# Substitutions in a minibinder against a Micromonospora PH domain-containing protein

A loop phenylalanine near the end of the target chain is the most distinctive residue of this site, which also includes a tryptophan, a tyrosine and several charged side chains on strands. The target is a PH domain-containing protein from Micromonospora, possibly a single domain of it, and the binder has 69 residues. All structures here are predicted, and every outcome is inferred from them without measurement.

Target sequence: MRATNPTTRNRWLASLSVAAATVAGLAVPQQAQAAAGDVSYVLNHTNVRVCGSVRQIQCPDGLGANGVKGSVVGDQWDRTWCWRDGEWAGEPSTNRWFKITANTTAGWKTGWVSAAQVPIQAFVPWCSSWN

Starting binder sequence: MKLSDEELEAALKLLAKEVKKGMSLKKVAKIMKQLRIYAGFDKSKPSKKFKKGYKKLKKVIFEKYSKNN

Modelled complex:
């Protein structure tokens, strides 16, 4: 199958090649590629929090009380800013948290979500604080 | 549990085929989560080749599914 029908033989490669070729100056919108790089797929009902903890007590770094800013409304692609490790949560358990901006039950909010609720994750830098 | 680099790359190729066939975004997201876990993205360093392939597939998934809601 190495030199046969181009559509069947290269289905996987064609998907990747189209993305690579279109980045090189074809019709792929610049905005869509930047958004794809910086967004994560976040599950419905995910709590967007003040810091990387599931408890509503004092946040790390001397921040005030932790709380839920809002719950994500529908599965969505959300701008992701950075990551930081905090309290272990989720199944399978993880201590990774992402700072995101999401559409929530309380409007658009920026805050922290457990990586356990983020099945497709952006590659983003480390955050030095929970702010 | 951890998969070899070859196993992870084969899984990326299979998932790309399923995305083209129209697999639901919910199923795609579950598989992408499992690939991240098996590759150890949180705490280890997957191969640069696999990471690049994973990022490219994520862009394809985003482009295919993000316009619809």
């Amino acid at each position: 199958m190495r030199a046969t029908n181009p559509t069947t033989r290269n289905r996987w490669l064609a998907s990747l090649s189209v993305a690579a070729a279109t980045v090189a100056g074809l019709a792929v919108p610049q905005q869509a590629q930047a958004a794809a790089g910086d967004v994560s797929y976040v599950l419905n009902h995910t709590n967007v929090r003040v810091c990387g903890s599931v408890r509503q007590i004092q946040c790390p770094d001397g921040l005030g009380a932790n709380g839920v800013k809002g719950s994500v409304v529908g599965d969505q692609w959300d701008r992701t800013w950075c990551w930081r490790d905090g309290e272990w949560a989720g199944e399978p358990s993880t201590n990774r948290w992402f700072k995101i901006t999401a559409n929530t039950t309380a409007g658009w909010k920026t805050g922290w979500v457990s990586a356990a609720q983020v099945p497709i994750q952006a590659f983003v830098p480390w955050c030095s604080s929970w702010n | 549990m951890k998969l070899s680099d070859e196993e992870l790359e084969a899984a990326l190729k299979l998932l790309a085929k399923e995305v083209k066939k129209g697999m639901s975004l919910k199923k795609v997201a579950k598989i992408m989560k499992q690939l991240r876990i098996y590759a150890g993205f949180d705490k280890s360093k997957p191969s640069k080749k696999f990471k690049k392939g994973y990022k490219k597939l994520k862009k394809v998934i985003f482009e295919k599914y993000s316009k619809n809601n």

In the starting model, binder helix 2 lies against target Y41, P119 and I120, and the following loop reaches target D85, N95 and R96. Helix 3 runs from the phenylalanine, target F123, to target W77. Each mutant is built from and compared with the reference, the best design so far. All substitutions are in the binder.

## K55E

The K55E mutant is predicted to perform far better against the target than the starting design, and it becomes the reference. Both side chains at this helix 3 position rest on target F123. The binder shifts, bringing its P46 onto that ring and moving its K58 off target Q121. Fuller enclosure of the ring may contribute, although the contacts do not show why reversing the charge helps so much.

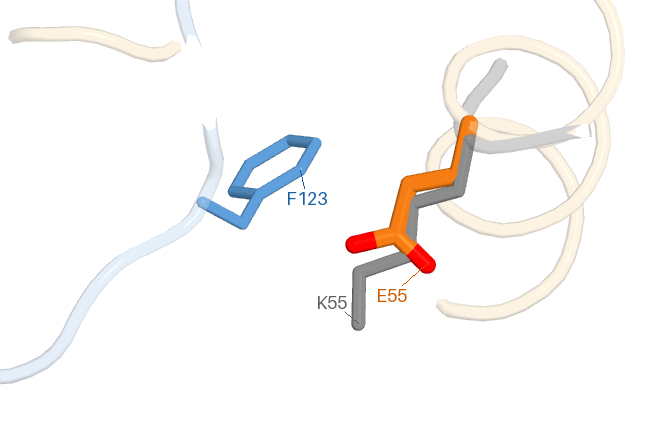
Close-up of K55E with target F123, showing the old side chain in gray, the new one in orange and the target in blue. Only one of the repeated predictions is pictured each time, with dashes for its possible hydrogen bonds; the text follows the consensus of the predictions, so the two can differ.

## Y54F and K58N

In this model, Y54F with K58N appears to leave the binder far worse at binding. In the reference, Y54 lies against target F123 and hydrogen bonds to the backbone of target Q121. Binder K58, a turn further along helix 3, forms a salt bridge with target D38, bonds to the backbone of target V39 and touches target I120. The mutant cannot be placed reliably. Phenylalanine lacks the hydroxyl, and asparagine lacks lysine's charge and reach, so either could be responsible.

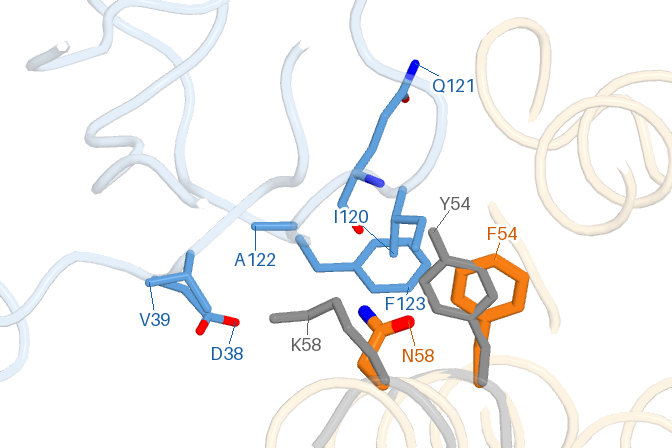
Y54F and K58N laid onto the reference pose, with target D38, V39, I120, Q121, A122 and F123.

## K43E

The K43E mutant is expected to associate far less readily than the reference. In the binder's loop, K43 hydrogen bonds to target N95, whereas glutamate finds no lasting partner. The pose shifts, and binder K58 loses its salt bridge to target D38 while gaining bonds to the backbone of target A36 and G37. Target D85, which pairs with this loop lysine in the starting model, may repel an acidic replacement.

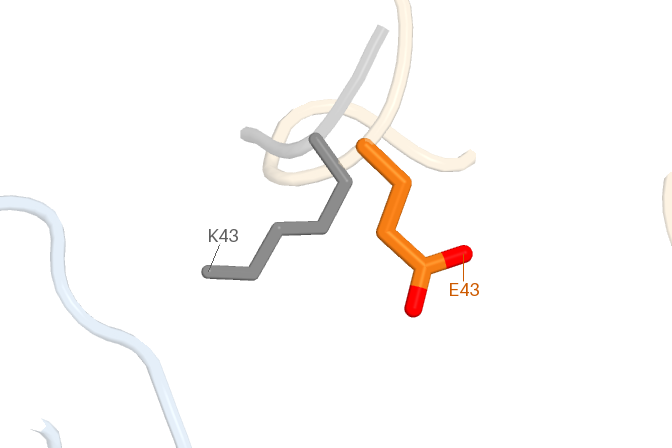
K43E, with the old binder laid onto the new pose and no target residue near enough to draw.

## K51S

Relative to the reference, K51S is predicted to be strongly detrimental to binding. Serine at this helix 3 position still touches target F123, but the binder moves. Despite new contacts elsewhere, its K43 loses target N95 and its K58 loses the salt bridge to target D38. Lysine's long side chain may hold the ring at a spacing that suits both polar links.

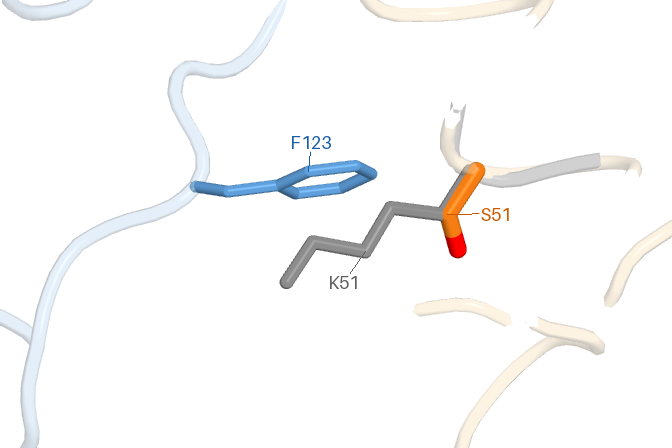
K51S beside target F123, with the old binder laid onto the new pose.

## Y54K

Against the target, the modelled Y54K mutant performs far worse than the reference. Tyrosine supplies a ring against target F123 and a hydrogen bond to the backbone of target Q121, and with lysine no dependable binding arrangement emerges. A flexible, charged chain probably cannot fill that combined role.

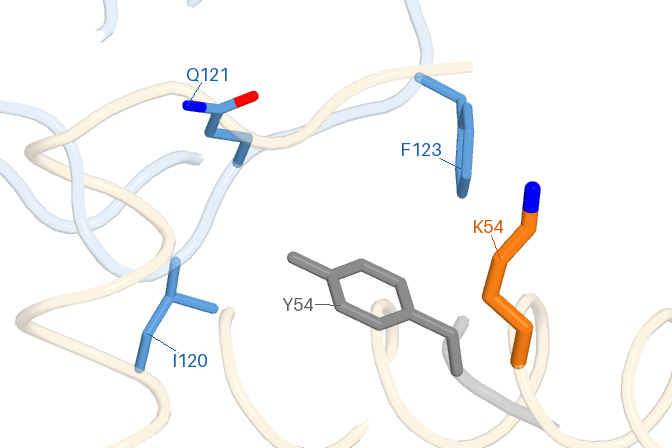
Y54K laid onto the reference pose, with target I120, Q121 and F123.

## K51L

In this model, K51L appears to leave the binder worse at binding, though by less than K51S. Leucine keeps the contact with target F123, but the pose shifts and binder K43 again loses target N95. The salt bridge to target D38 survives. Leucine may replace lysine's hydrocarbon stem better than serine does, without matching its length or charge.

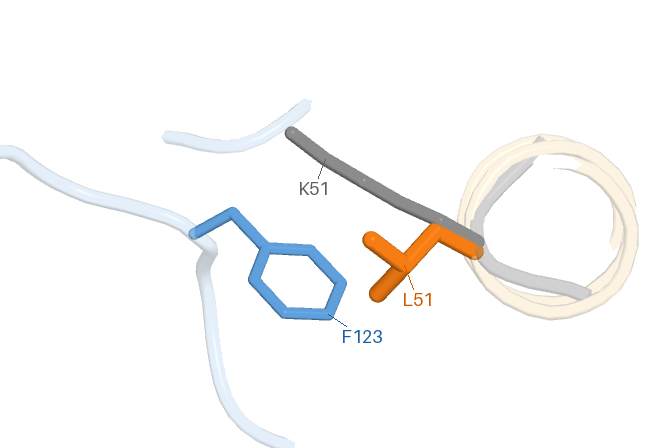
K51L beside target F123, with the old binder laid onto the new pose.

## D42Q and I61W

The mutant carrying D42Q and I61W is predicted to associate far less readily than the reference. Loop position 42 exchanges a hydrogen bond to target T94 for a backbone bond to target R96. On helix 3, tryptophan keeps isoleucine's contact with target W77 and also reaches target I120. The binder adopts a different pose, which could reflect the lost charge, the added bulk or both.

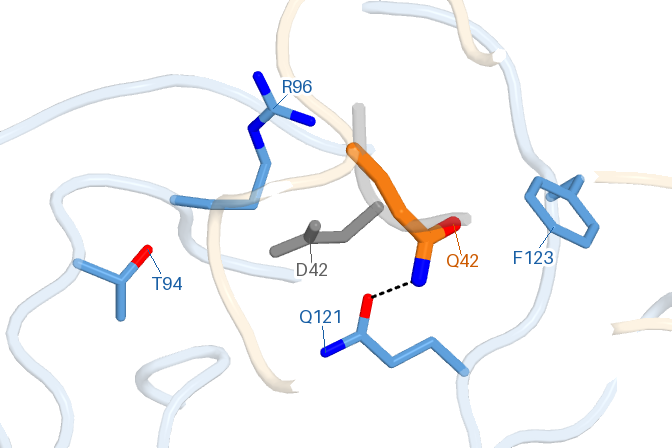
D42Q with target T94, R96, Q121 and F123.

## I37K and K43L

Together, I37K and K43L are computed to be detrimental to binding. Position 37 on helix 2 stays against target P92, while leucine at 43 gives up the bond to target N95 and settles on target Q121 and F123. The loop gains a salt bridge to target R96, but helix 2 loses contacts with target P119, I120 and Q121. Those losses may outweigh the gains, and neither substitution is tested alone.

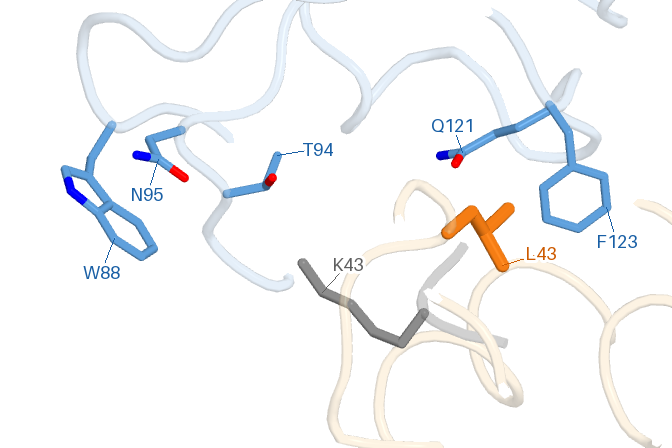
K43L with target W88, T94, N95, Q121 and F123.

## A29G

The A29G mutant is predicted to perform worse than the reference. Alanine on helix 2 nestles against target Y41, P119 and I120, whereas glycine only grazes the latter two. The binder shifts, and its D42 loses target T94. Removing the methyl group probably leaves a hydrophobic gap and may also loosen the helix.

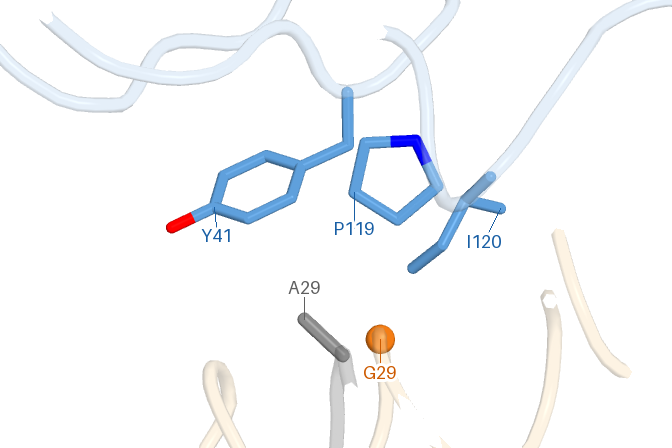
A29G with target Y41, P119 and I120.

## S44E and N69Q

In this model, S44E with N69Q appears to leave the binder better at binding, and both join K55E in the reference. Loop position 44 makes no persistent contact before or after. At the C-terminus, where asparagine has no regular partner, glutamine lies against target Q76 and W77 and bonds to the latter's backbone. Binder S66 also meets that tryptophan in the shifted pose. The longer amide may help seat the tail, although S44E could contribute indirectly.

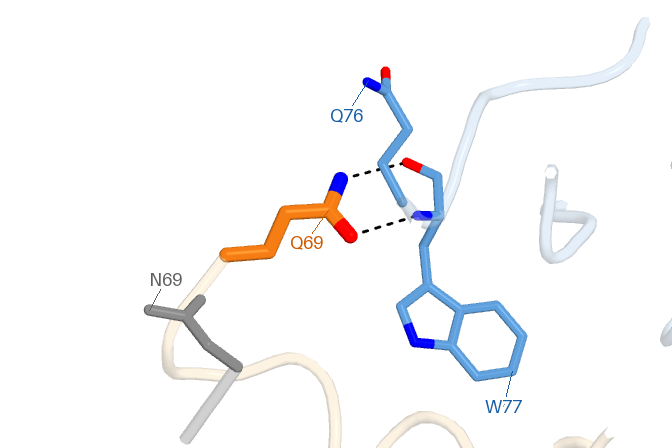
N69Q beside target Q76 and W77, with the old binder laid onto the new pose.

## Q69G

The Q69G mutant is expected to associate less readily than the new reference. Glycine loses the terminal contacts with target Q76 and W77, including the hydrogen bond. Because binder E44 is unchanged, this supports a role for glutamine itself.

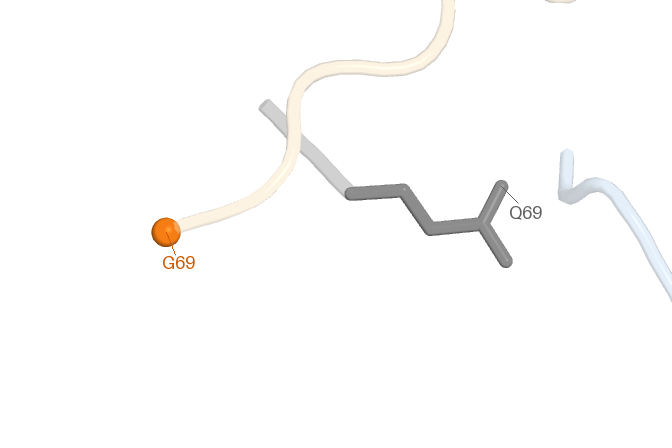
Q69G, with the old binder laid onto the new pose and no target residue near enough to draw.

## K51A and E55L

Relative to the reference, K51A with E55L is predicted to be detrimental to binding. Both original side chains rest on target F123. In the shifted pose, leucine stays on the ring while alanine scarcely reaches it. The result fits the earlier preference for lysine at 51, but losing the charge at 55 may also matter.

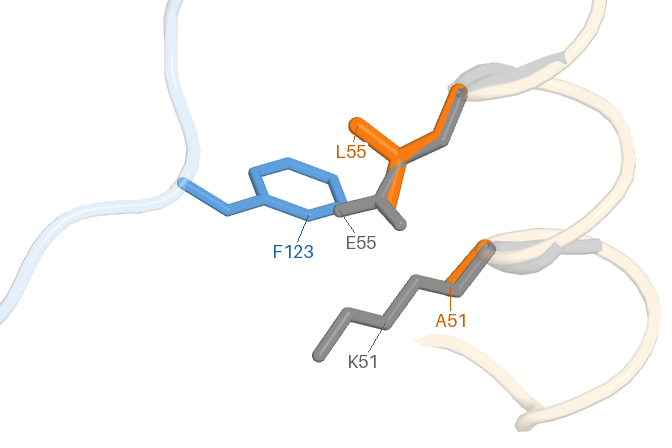
K51A and E55L beside target F123, with the old binder laid onto the new pose.

## K58R

Against the target, the modelled K58R mutant performs about on par with the reference, which retains lysine. Arginine preserves the salt bridge to target D38, the bond to the backbone of target V39 and the contact with target I120, and it adds target A122. Binder E55 gains a bond to the backbone of target F123 but nears the like charge of target D38, and binder Y54 loses its bond to target Q121. These changes may roughly cancel.

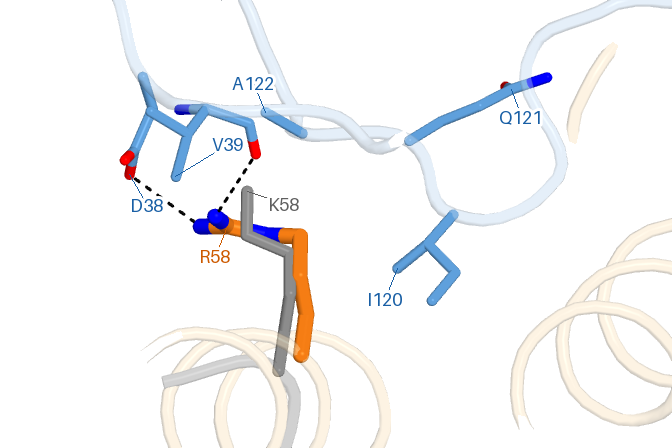
K58R with target D38, V39, I120, Q121 and A122.

## R36K and F62T

In this model, R36K with F62T appears to leave the binder far worse at binding. In the reference, R36 on helix 2 touches target Q121, and F62 on helix 3 covers target V39 and W77. The mutant's position on the target is uncertain. Replacing a ring with a small polar side chain on a hydrophobic patch is the more drastic change, but the two effects cannot be separated.

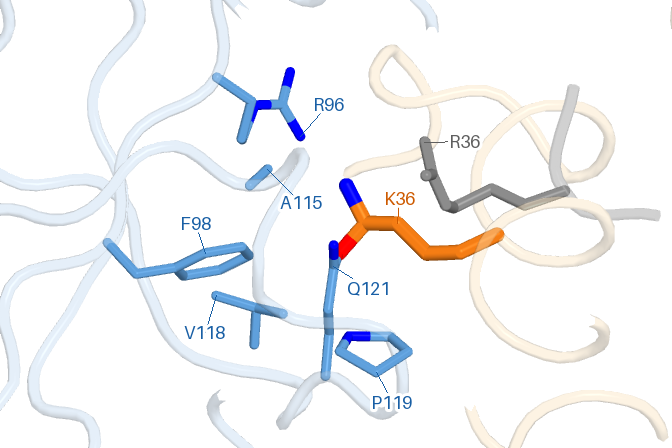
R36K with target R96, F98, A115, V118, P119 and Q121.

## F41S and K52M

The mutant carrying F41S and K52M is predicted to associate more readily than the reference, and it takes its place. Serine in the loop gives up phenylalanine's contact with target F123, and position 52 on helix 3 has no consistent partner either way. Elsewhere, binder K33 bonds to the backbone of target A116, binder D42 meets target R96 and binder K43 forms a salt bridge with target D85, while binder R36 leaves target Q121. The benefit seems indirect, perhaps through a resettled loop, and cannot be assigned to one substitution.

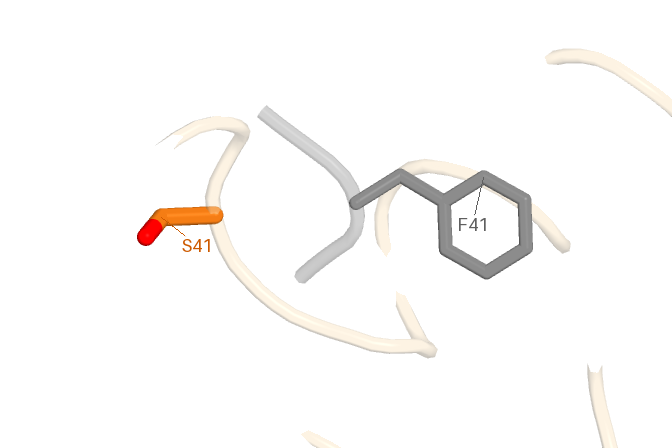
F41S, with the old binder laid onto the new pose and no target residue near enough to draw.

## D42E and K51M

Together, D42E and K51M are computed to be detrimental to binding. Glutamate keeps the hydrogen bonds to target T94 and R96 but no longer lies against the arginine, and methionine remains on target F123. As the binder shifts, its K58 loses its links to target D38 and Q121 and bonds to the backbone of target G37. Either substitution may be disturbing that salt bridge from a distance.

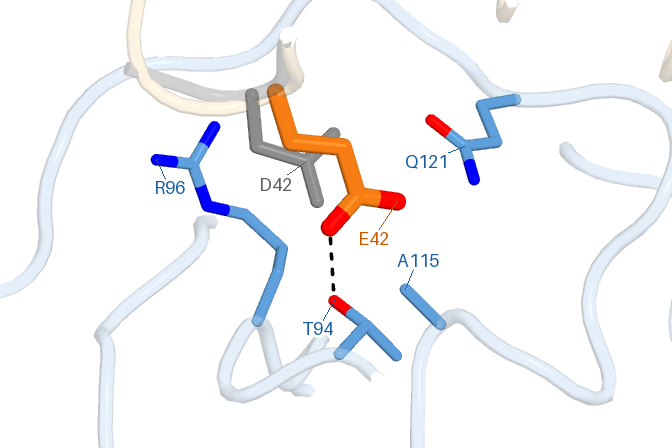
D42E beside target T94, R96, A115 and Q121, with the old binder laid onto the new pose.

## The design with F41S, S44E, K52M, K55E and N69Q

The best design overall carries these five substitutions. It is predicted to bind far better than the start, and its interface is modelled with confidence.

Final binder sequence: MKLSDEELEAALKLLAKEVKKGMSLKKVAKIMKQLRIYAGSDKEKPSKKFKMGYEKLKKVIFEKYSKNQ

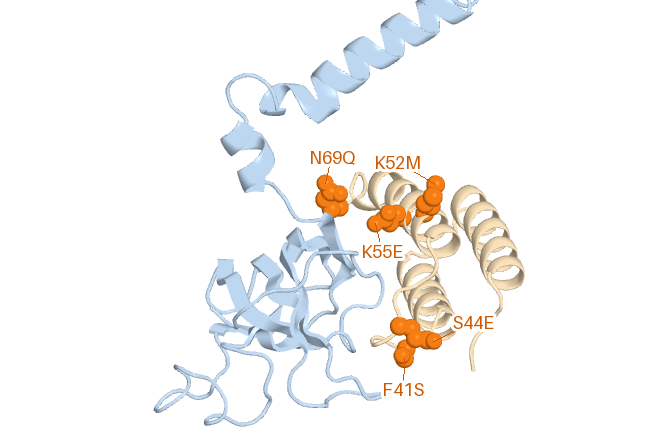
The final complex, with the target in pale blue, the binder in pale orange and side chains that differ from the start as orange spheres.

## What the predictions favor

The predictions favor surrounding target F123 with binder P46, K51, Y54 and E55. Glutamate is strongly preferred to lysine at 55, tyrosine to lysine at 54, and every replacement tried at 51 comes with weaker predicted binding. Further along helix 3, a long cation at 58, either lysine or arginine, pairs with target D38, while hydrophobic I61 and F62 cover target W77. Glutamine is preferred to glycine at 69, although its contacts do not persist in the final model.

On helix 2, alanine at 29 fits the patch formed by target Y41, P119 and I120, flanked by binder L25, M32 and K33. In the loop, the favored design pairs aspartate at 42 with target T94 and R96, and lysine at 43 with target D85 and N95.

Single substitutions argue against glycine at 29 or 69, glutamate at 43, serine or leucine at 51 and lysine at 54. Removing the hydroxyl at 54 or the charge at 58, altering 42, enlarging 61 and shrinking 62 also look unfavorable, but that evidence comes only from paired substitutions.